# Changes to a minibinder against a Deinococcus DUF4178 protein

The target was a DUF4178 domain-containing protein from Deinococcus.

Target sequence: MGPYDFDLILRGGEPPFTGKVLEQLMGLEYRFGDHVTFPDQVFALVEGQWWRMMIDGPMLYLQHWDQAPEACEIPEEDMFWLLRDLGEELSLRGETLTGWSYGERNHVPSLSLNFQNGRQVTFLSIDGDGWSSLEVTRWEISHLK

Starting binder sequence: SEEEEVARFVELLERVAEKVEDPDIKEIAKFTIDLAKLRGFPATLKFGLRIAREIEADIEADPGDEDLYEALELIEEAIEIAEEAGRR

In silico complex, binder last:
């Protein structure tokens, strides 16, 4: 019996991202033992409010979040959530969002943010090491008109 | 209640960890238990699905191991709990 075949379900509200400036983009990267993943959760700060992006199997979250993300360590369980400044890493702080979308990319659930400068950031739940990952792509400007 | 659902989910994962010998499955199950206790159901469904996939792979490698079939039934019940919670 293989994995459950669930329909994709978007959880959360409709963020008003279009035409707004991305103030911060933070990732919480999960580490457990020798597993190294891309961020498990991604948080966007837009107009002073945080929004959490998370993919949990077929559940795609894009929801208002009350506080800034924080690193977390539970050393006795060898569990770590490490904070990454994706906005700085990707040079996206201060860039204007044109929208967002969700769906599947190569049969993997995805959440995407689109930017006026022609870039796209896509969060994927890739089952490589069995945890989570984030794929960052850059689209040609003609693709993002 | 959500607390009762988390407690049942945790119990099922503990039993999966007891039934399987595969250390990778035990490690993922323990992490998922700790995650559920710390944060509730968010993110638990994907790890439950991963555990089921790993059990199925182990069954293919050793189809006579009855503990693996029991573990698969247990993780499938846990997945249903997590999926229902996510739908709410």
């Amino acid at each position: 019996m293989g994995p459950y075949d669930f329909d994709l379900i978007l959880r959360g509200g409709e963020p008003p991202f279009t035409g707004k400036v991305l103030e911060q983009l933070m990732g919480l990267e999960y580490r457990f033992g020798d597993h190294v993943t891309f961020p498990d959760q991604v948080f966007a700060l837009v107009e002073g409010q945080w929004w959490r992006m998370m993919i949990d199997g077929p559940m795609l979250y894009l929801q208002h979040w009350d506080q800034a993300p924080e690193a977390c360590e539970i050393p006795e369980e060898d569990m770590f959530w490490l904070l990454r400044d994706l906005g700085e890493e990707l040079s996206l702080r201060g860039e204007t969002l044109t929208g967002w979308s969700y769906g599947e990319r190569n049969h993997v659930p995805s959440l995407s943010l689109n930017f006026q400068n022609g870039r796209q950031v896509t969060f994927l739940s890739i089952d490589g090491d069995g945890w989570s990952s984030l794929e960052v792509t850059r689209w040609e400007i003609s693709h993002l008109k | 209640s959500e607390e009762e659902e988390v407690a049942r989910f945790v119990e099922l994962l503990e039993r999966v960890a007891e039934k399987v010998e595969d250390p990778d499955i035990k490690e993922i199950a323990k992490f998922t238990i700790d995650l559920a206790k710390l944060r509730g159901f968010p993110a638990t469904l994907k790890f439950g699905l991963r555990i089921a996939r790993e059990i199925e792979a182990d069954i293919e490698a050793d189809p006579g191991d009855e503990d693996l079939y029991e573990a698969l039934e247990l993780i499938e019940e846990a997945i249903e709990i997590a999926e229902e919670a996510g739908r709410r």

All structures and outcomes here were computed rather than measured, so read every effect on binding as a prediction.

## Helices 2 and 3 and the loop between them

Round 1 made F47W in binder helix 3, where the phenylalanine lay against target W131. The predicted verdict was neutral for binding, and the starting sequence remained the working design. The tryptophan found no lasting partner, and binder K46 lost its salt bridge to target D40, while binder E27 gained a hydrogen bond to target H35. The larger ring apparently offered nothing extra.

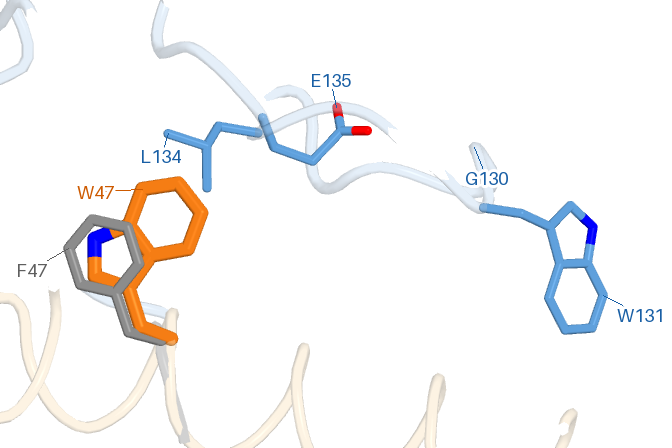
F47W is shown near target G130, W131, L134 and E135, with the old side chain gray, the new one orange and target residues blue. Dashes in these pictures mark polar contacts in a single prediction; some don't hold up in repeat predictions, and the text doesn't count them.

Round 2 reversed a charge in helix 2 with E27K, replacing a glutamate that rested on target F32. The change seemed to hurt predicted binding and was dropped. The variant could not be placed on the target with confidence, so no new contacts were available to explain the result.

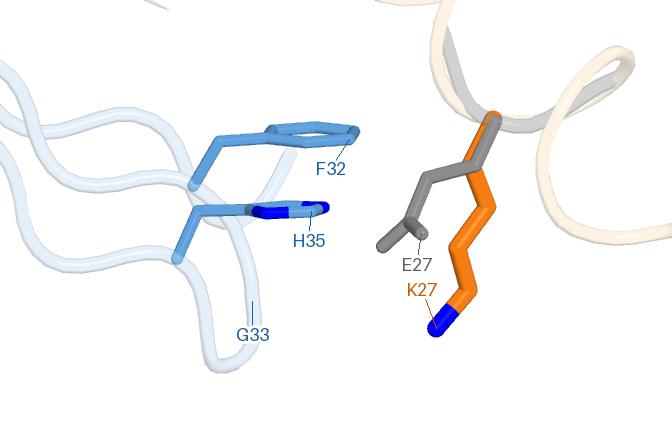
E27K, laid onto the earlier design's pose, is shown with target F32, G33 and H35.

Round 3 made A43G in the connecting loop, where the alanine formed a backbone hydrogen bond to target D56. The variant gave a predicted affinity gain and became the working design. Glycine kept that bond; elsewhere, binder E27 gained a hydrogen bond to target H35, and binder K46 lost its salt bridge to target D40. Both shifts had also accompanied the neutral F47W, so they hardly explained the gain. Glycine allows backbone angles that other residues resist, which may have let the loop settle more comfortably.

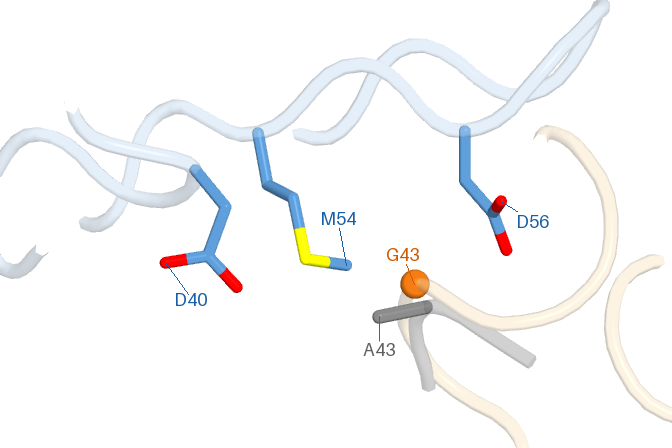
A43G is shown with target D40, M54 and D56.

## The first turns of helix 3

Round 4 tried K46L. The lysine lay against target D56, made a backbone hydrogen bond to it, and also hydrogen-bonded to target S132. The computed verdict was an impaired binder, and the lysine stayed. Leucine preserved the D56 contacts and touched target G57, but its side chain could not bond to S132. That loss may have mattered, as may the separation of binder R39 from target W81 and of binder I79 from target Y4.

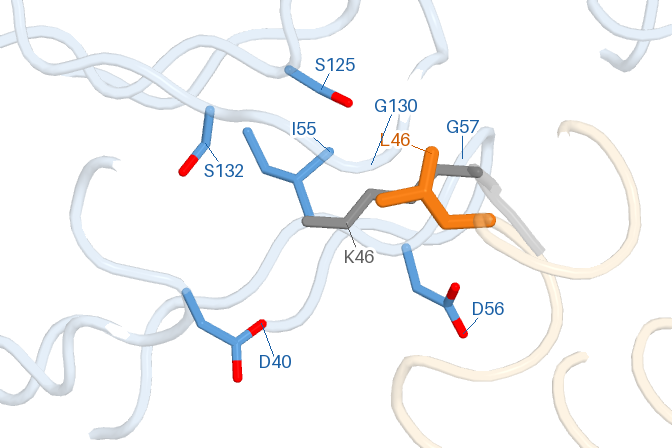
K46L is shown among target residues including D40, D56, G57 and S132.

Round 5 made L49M at a leucine that leaned on target Y4. The change was modelled as neutral for binding and was not kept. Methionine reached both Y4 and target G57, but several helix 4 contacts disappeared, including that of binder I79 with target F6. Either hydrophobic side chain seemed adequate beside Y4.

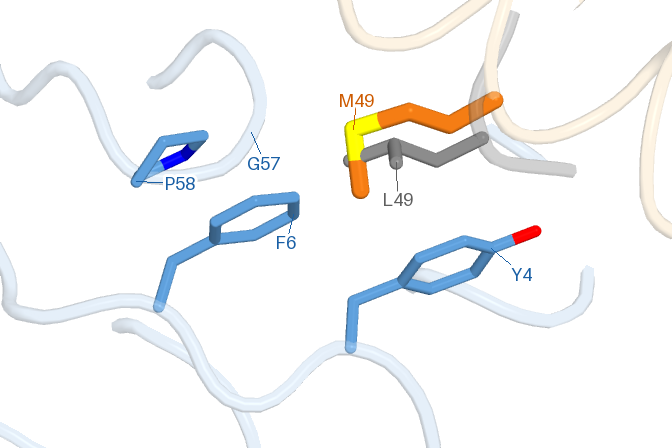
L49M is shown with target Y4, F6, G57 and P58.

Round 6 tried L45T, replacing a leucine that touched target P58 and M59 and made a backbone hydrogen bond to target D56. The change seemed to do nothing for predicted binding, so the leucine remained. Threonine retained the bond and sat against target D56 and G57 instead. A backbone bond can survive a side-chain swap, which may explain the tolerance.

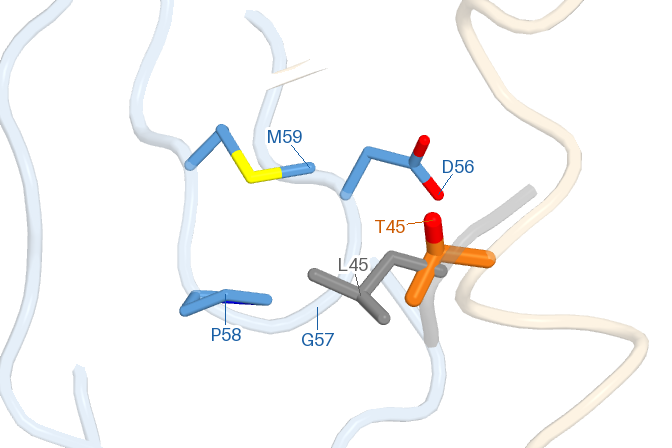
L45T is shown beside target D56, G57, P58 and M59.

## Along helices 3 and 4

Round 7 made E83Y in helix 4, where the glutamate lay against target F6 and M59. Predicted affinity rose, and the change joined A43G in the working design. Tyrosine kept both neighbors and added target I9 and P58. All four are nonpolar, so an aromatic ring probably suited this patch better than a carboxylate, which is costly to withdraw from water.

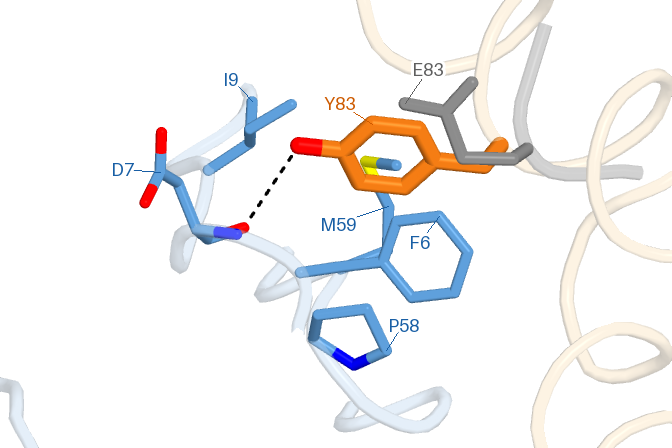
E83Y is shown with target F6, D7, I9, P58 and M59.

Round 8 made K46L on this new background. Here the lysine formed a salt bridge with target D40, touched target D56 and G130, and made its backbone bond to D56. The prediction was an equivalent binder, and the change was not adopted. Leucine held only the D56 contacts, while helix 2 gained some, including a salt bridge from binder K30 to target E77. Those gains may have compensated, and this time there was no S132 bond to lose. Set beside round 4, the result suggested that the cost of a change depends on its background.

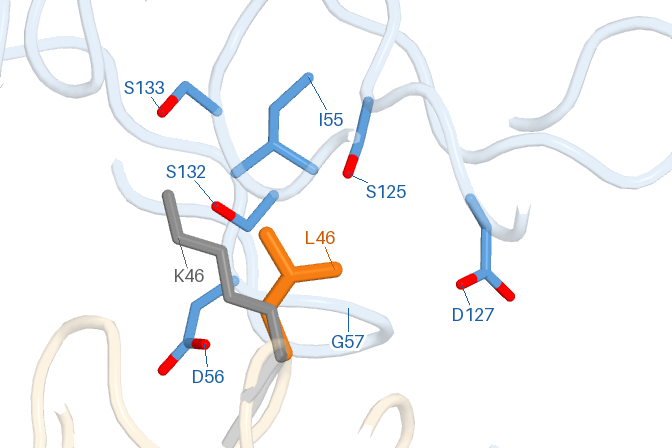
K46L is shown among target residues including I55, D56, G57 and S132.

Round 9 tried A61E in helix 3, at an alanine with no persistent target contact. The computed verdict was neutral for binding, and the alanine stayed. Glutamate found no partner either, presumably because it lay too far from the target.

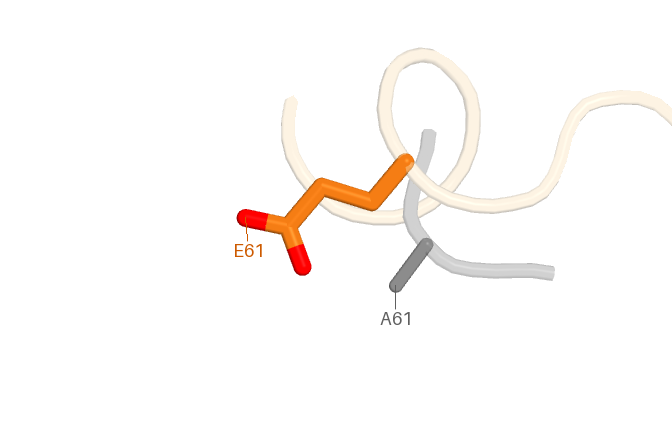
A61E is shown with no target residue near enough to draw.

Round 10 made R53K in helix 3, where the arginine rested on target G128. The change appeared to leave predicted binding as it was and was set aside. Lysine only grazed target D127, and binder R50 lost its hydrogen bond to the backbone of target D129. Keeping a positive charge near this acidic loop may have been enough.

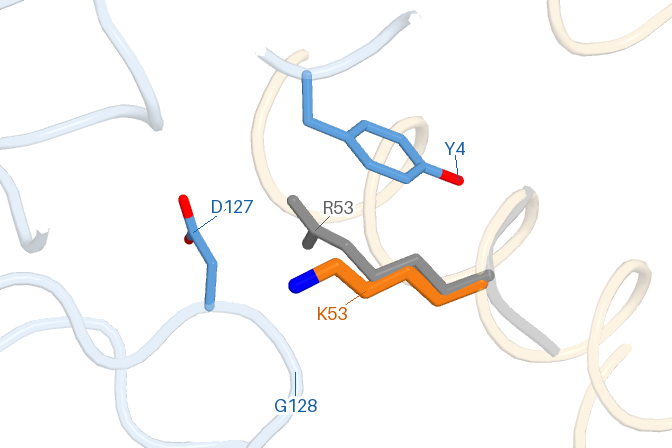
R53K is shown with target Y4, D127 and G128.

Round 11 tried Y83F, removing the hydroxyl from the ring that covered target F6, I9, P58 and M59. Predicted affinity was on a par, and the working design kept tyrosine. Phenylalanine touched the same residues, suggesting that the benefit in round 7 had not depended on the hydroxyl.

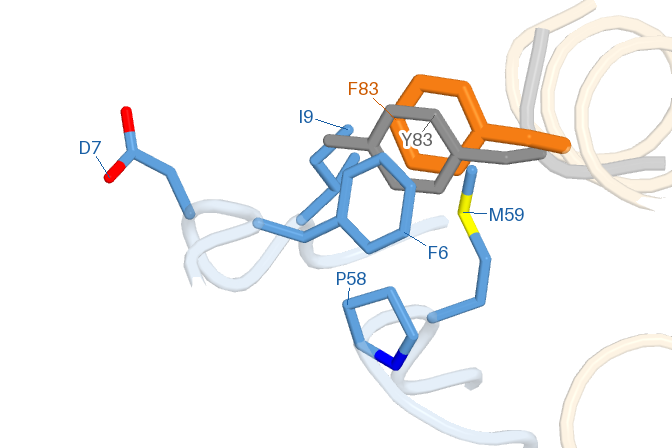
Y83F is shown with target F6, D7, I9, P58 and M59.

Round 12 made T44K at the start of helix 3, where threonine formed a backbone hydrogen bond to target D56. The modelled verdict was a poorer binder, and threonine was retained. Lysine kept the bond but formed no salt bridge with D56. Binder E56 lost a hydrogen bond to target Y4, but that had also happened with the neutral Y83F, so the contacts left the result unexplained. Threonine often stabilizes the beginning of a helix, and lysine may have done so less well.

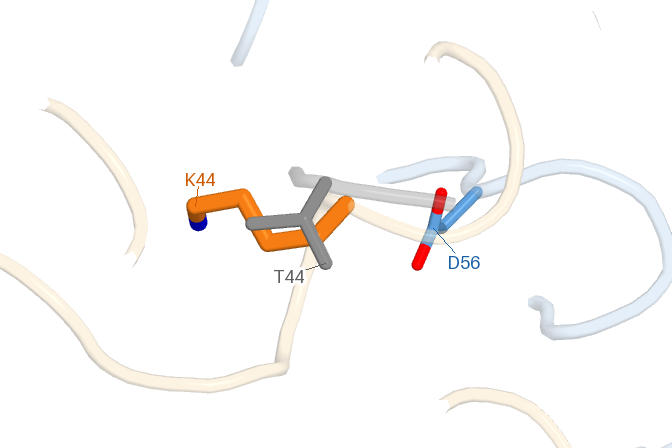
T44K is shown beside target D56.

## Helix 2 near target E77

Round 13 made D34V, replacing an aspartate that sat close to the similarly charged target E77. The change was predicted to stabilize binding and entered the working design. Valine settled against target M79. Contacts shifted along the helix too: binder I28 gained target F32 and H35, while binder L35 left target W81. Relief of charge repulsion and a nonpolar partner for methionine were both plausible causes, and this single change could not separate them.

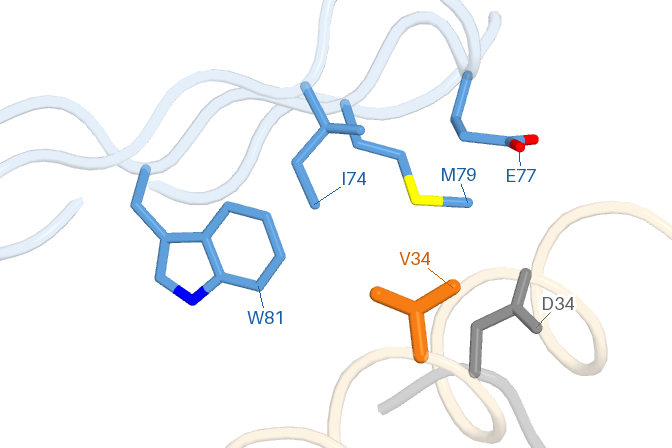
D34V is shown with target I74, E77, M79 and W81.

## Helix 4 near the target's N terminus

Round 14 tried L72S at a leucine that had no regular contact with the target. The change seemed to make no difference to predicted binding and was not carried forward. Serine likewise stayed clear of the target, which probably explained why a smaller, polar side chain was tolerated.

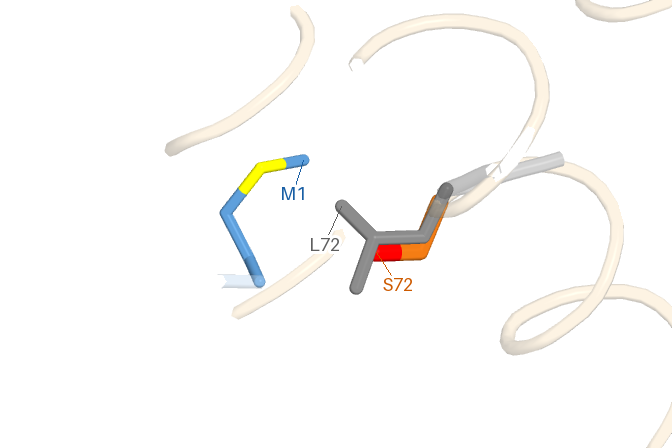
L72S is shown near target M1.

Round 15 made E76D, shortening a glutamate that had no stable partner in the working design. Predicted affinity stayed level, and glutamate remained. Aspartate lay against target Y4 and hydrogen-bonded to it. Such a bond can merely replace one to water, which may be why it brought no advantage.

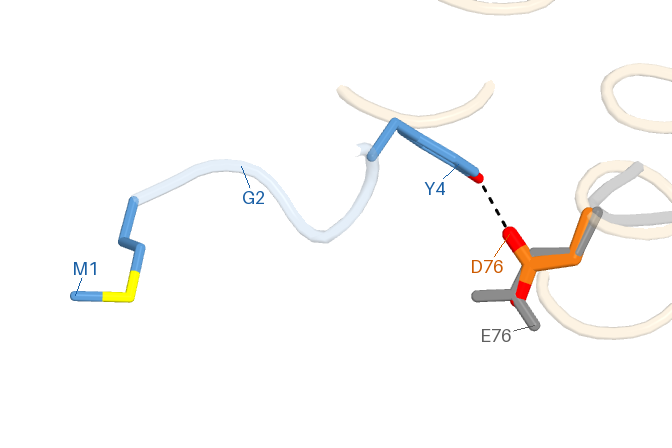
E76D is shown with target M1, G2 and Y4.

Round 16 tried L72M, again replacing the leucine that lacked a steady target partner. The computed verdict was an equivalent binder, and leucine stayed. Methionine only brushed target Y4. Together with L72S, this suggested that position 72 contributed little to the interface.

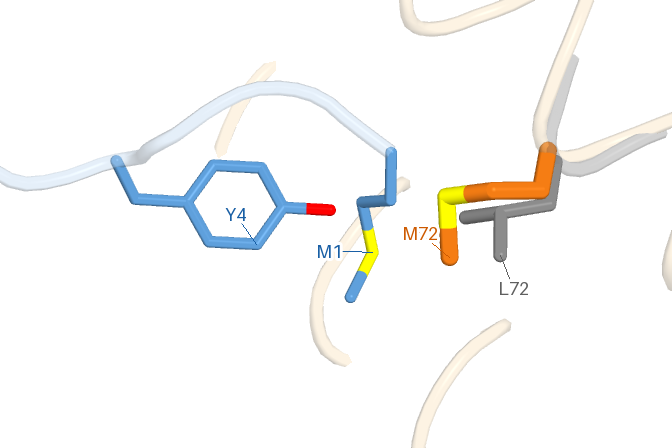
L72M is shown with target M1 and Y4.

## The interface as a whole

The best design carried A43G+E83Y+D34V. It was predicted to bind far better than the starting design, and its interface was modelled with confidence.

Final binder sequence: SEEEEVARFVELLERVAEKVEDPDIKEIAKFTIVLAKLRGFPGTLKFGLRIAREIEADIEADPGDEDLYEALELIEEAIEIAYEAGRR

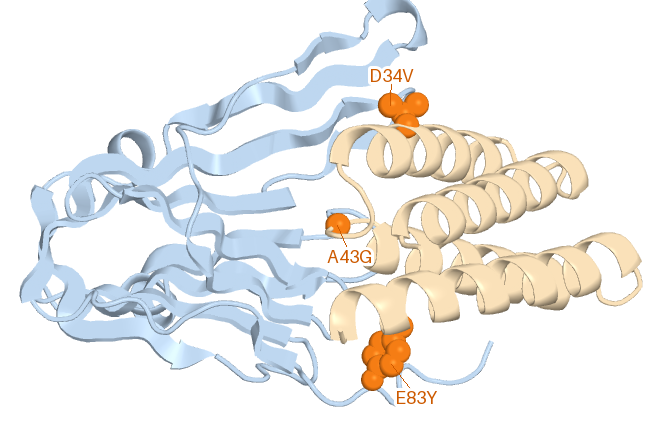
The whole final complex is shown with the target pale blue, the binder pale orange and the side chains changed by A43G+E83Y+D34V as orange spheres.

The predictions favored nonpolar side chains over two target surfaces. On one, binder I28, F31, V34, L35, L38 and F47 together covered target Y30, F32, M79, W81 and W131. Valine was preferred to aspartate at position 34, and enlarging F47 to tryptophan added nothing; the other four positions were never varied. On the second surface, around target F6, P58 and M59, binder position 83 did best with an aromatic ring, either tyrosine or phenylalanine.

Between these surfaces, binder G43, L45 and K46 held target D56 through backbone hydrogen bonds, with glycine favored over alanine at 43. Binder residues 86 to 88 made similar bonds to target R11. Positive side chains at binder K30, K46 and R53 paired with target E77, D40 and D127, respectively.

The predictions argued against an acidic side chain at binder position 34 or 83, yet the target's acidic residues did not make lysine welcome everywhere: glutamate was favored over it at 27, and threonine at 44. At binder position 46, lysine was the safer choice, since leucine weakened predicted binding in one background and only matched it in another.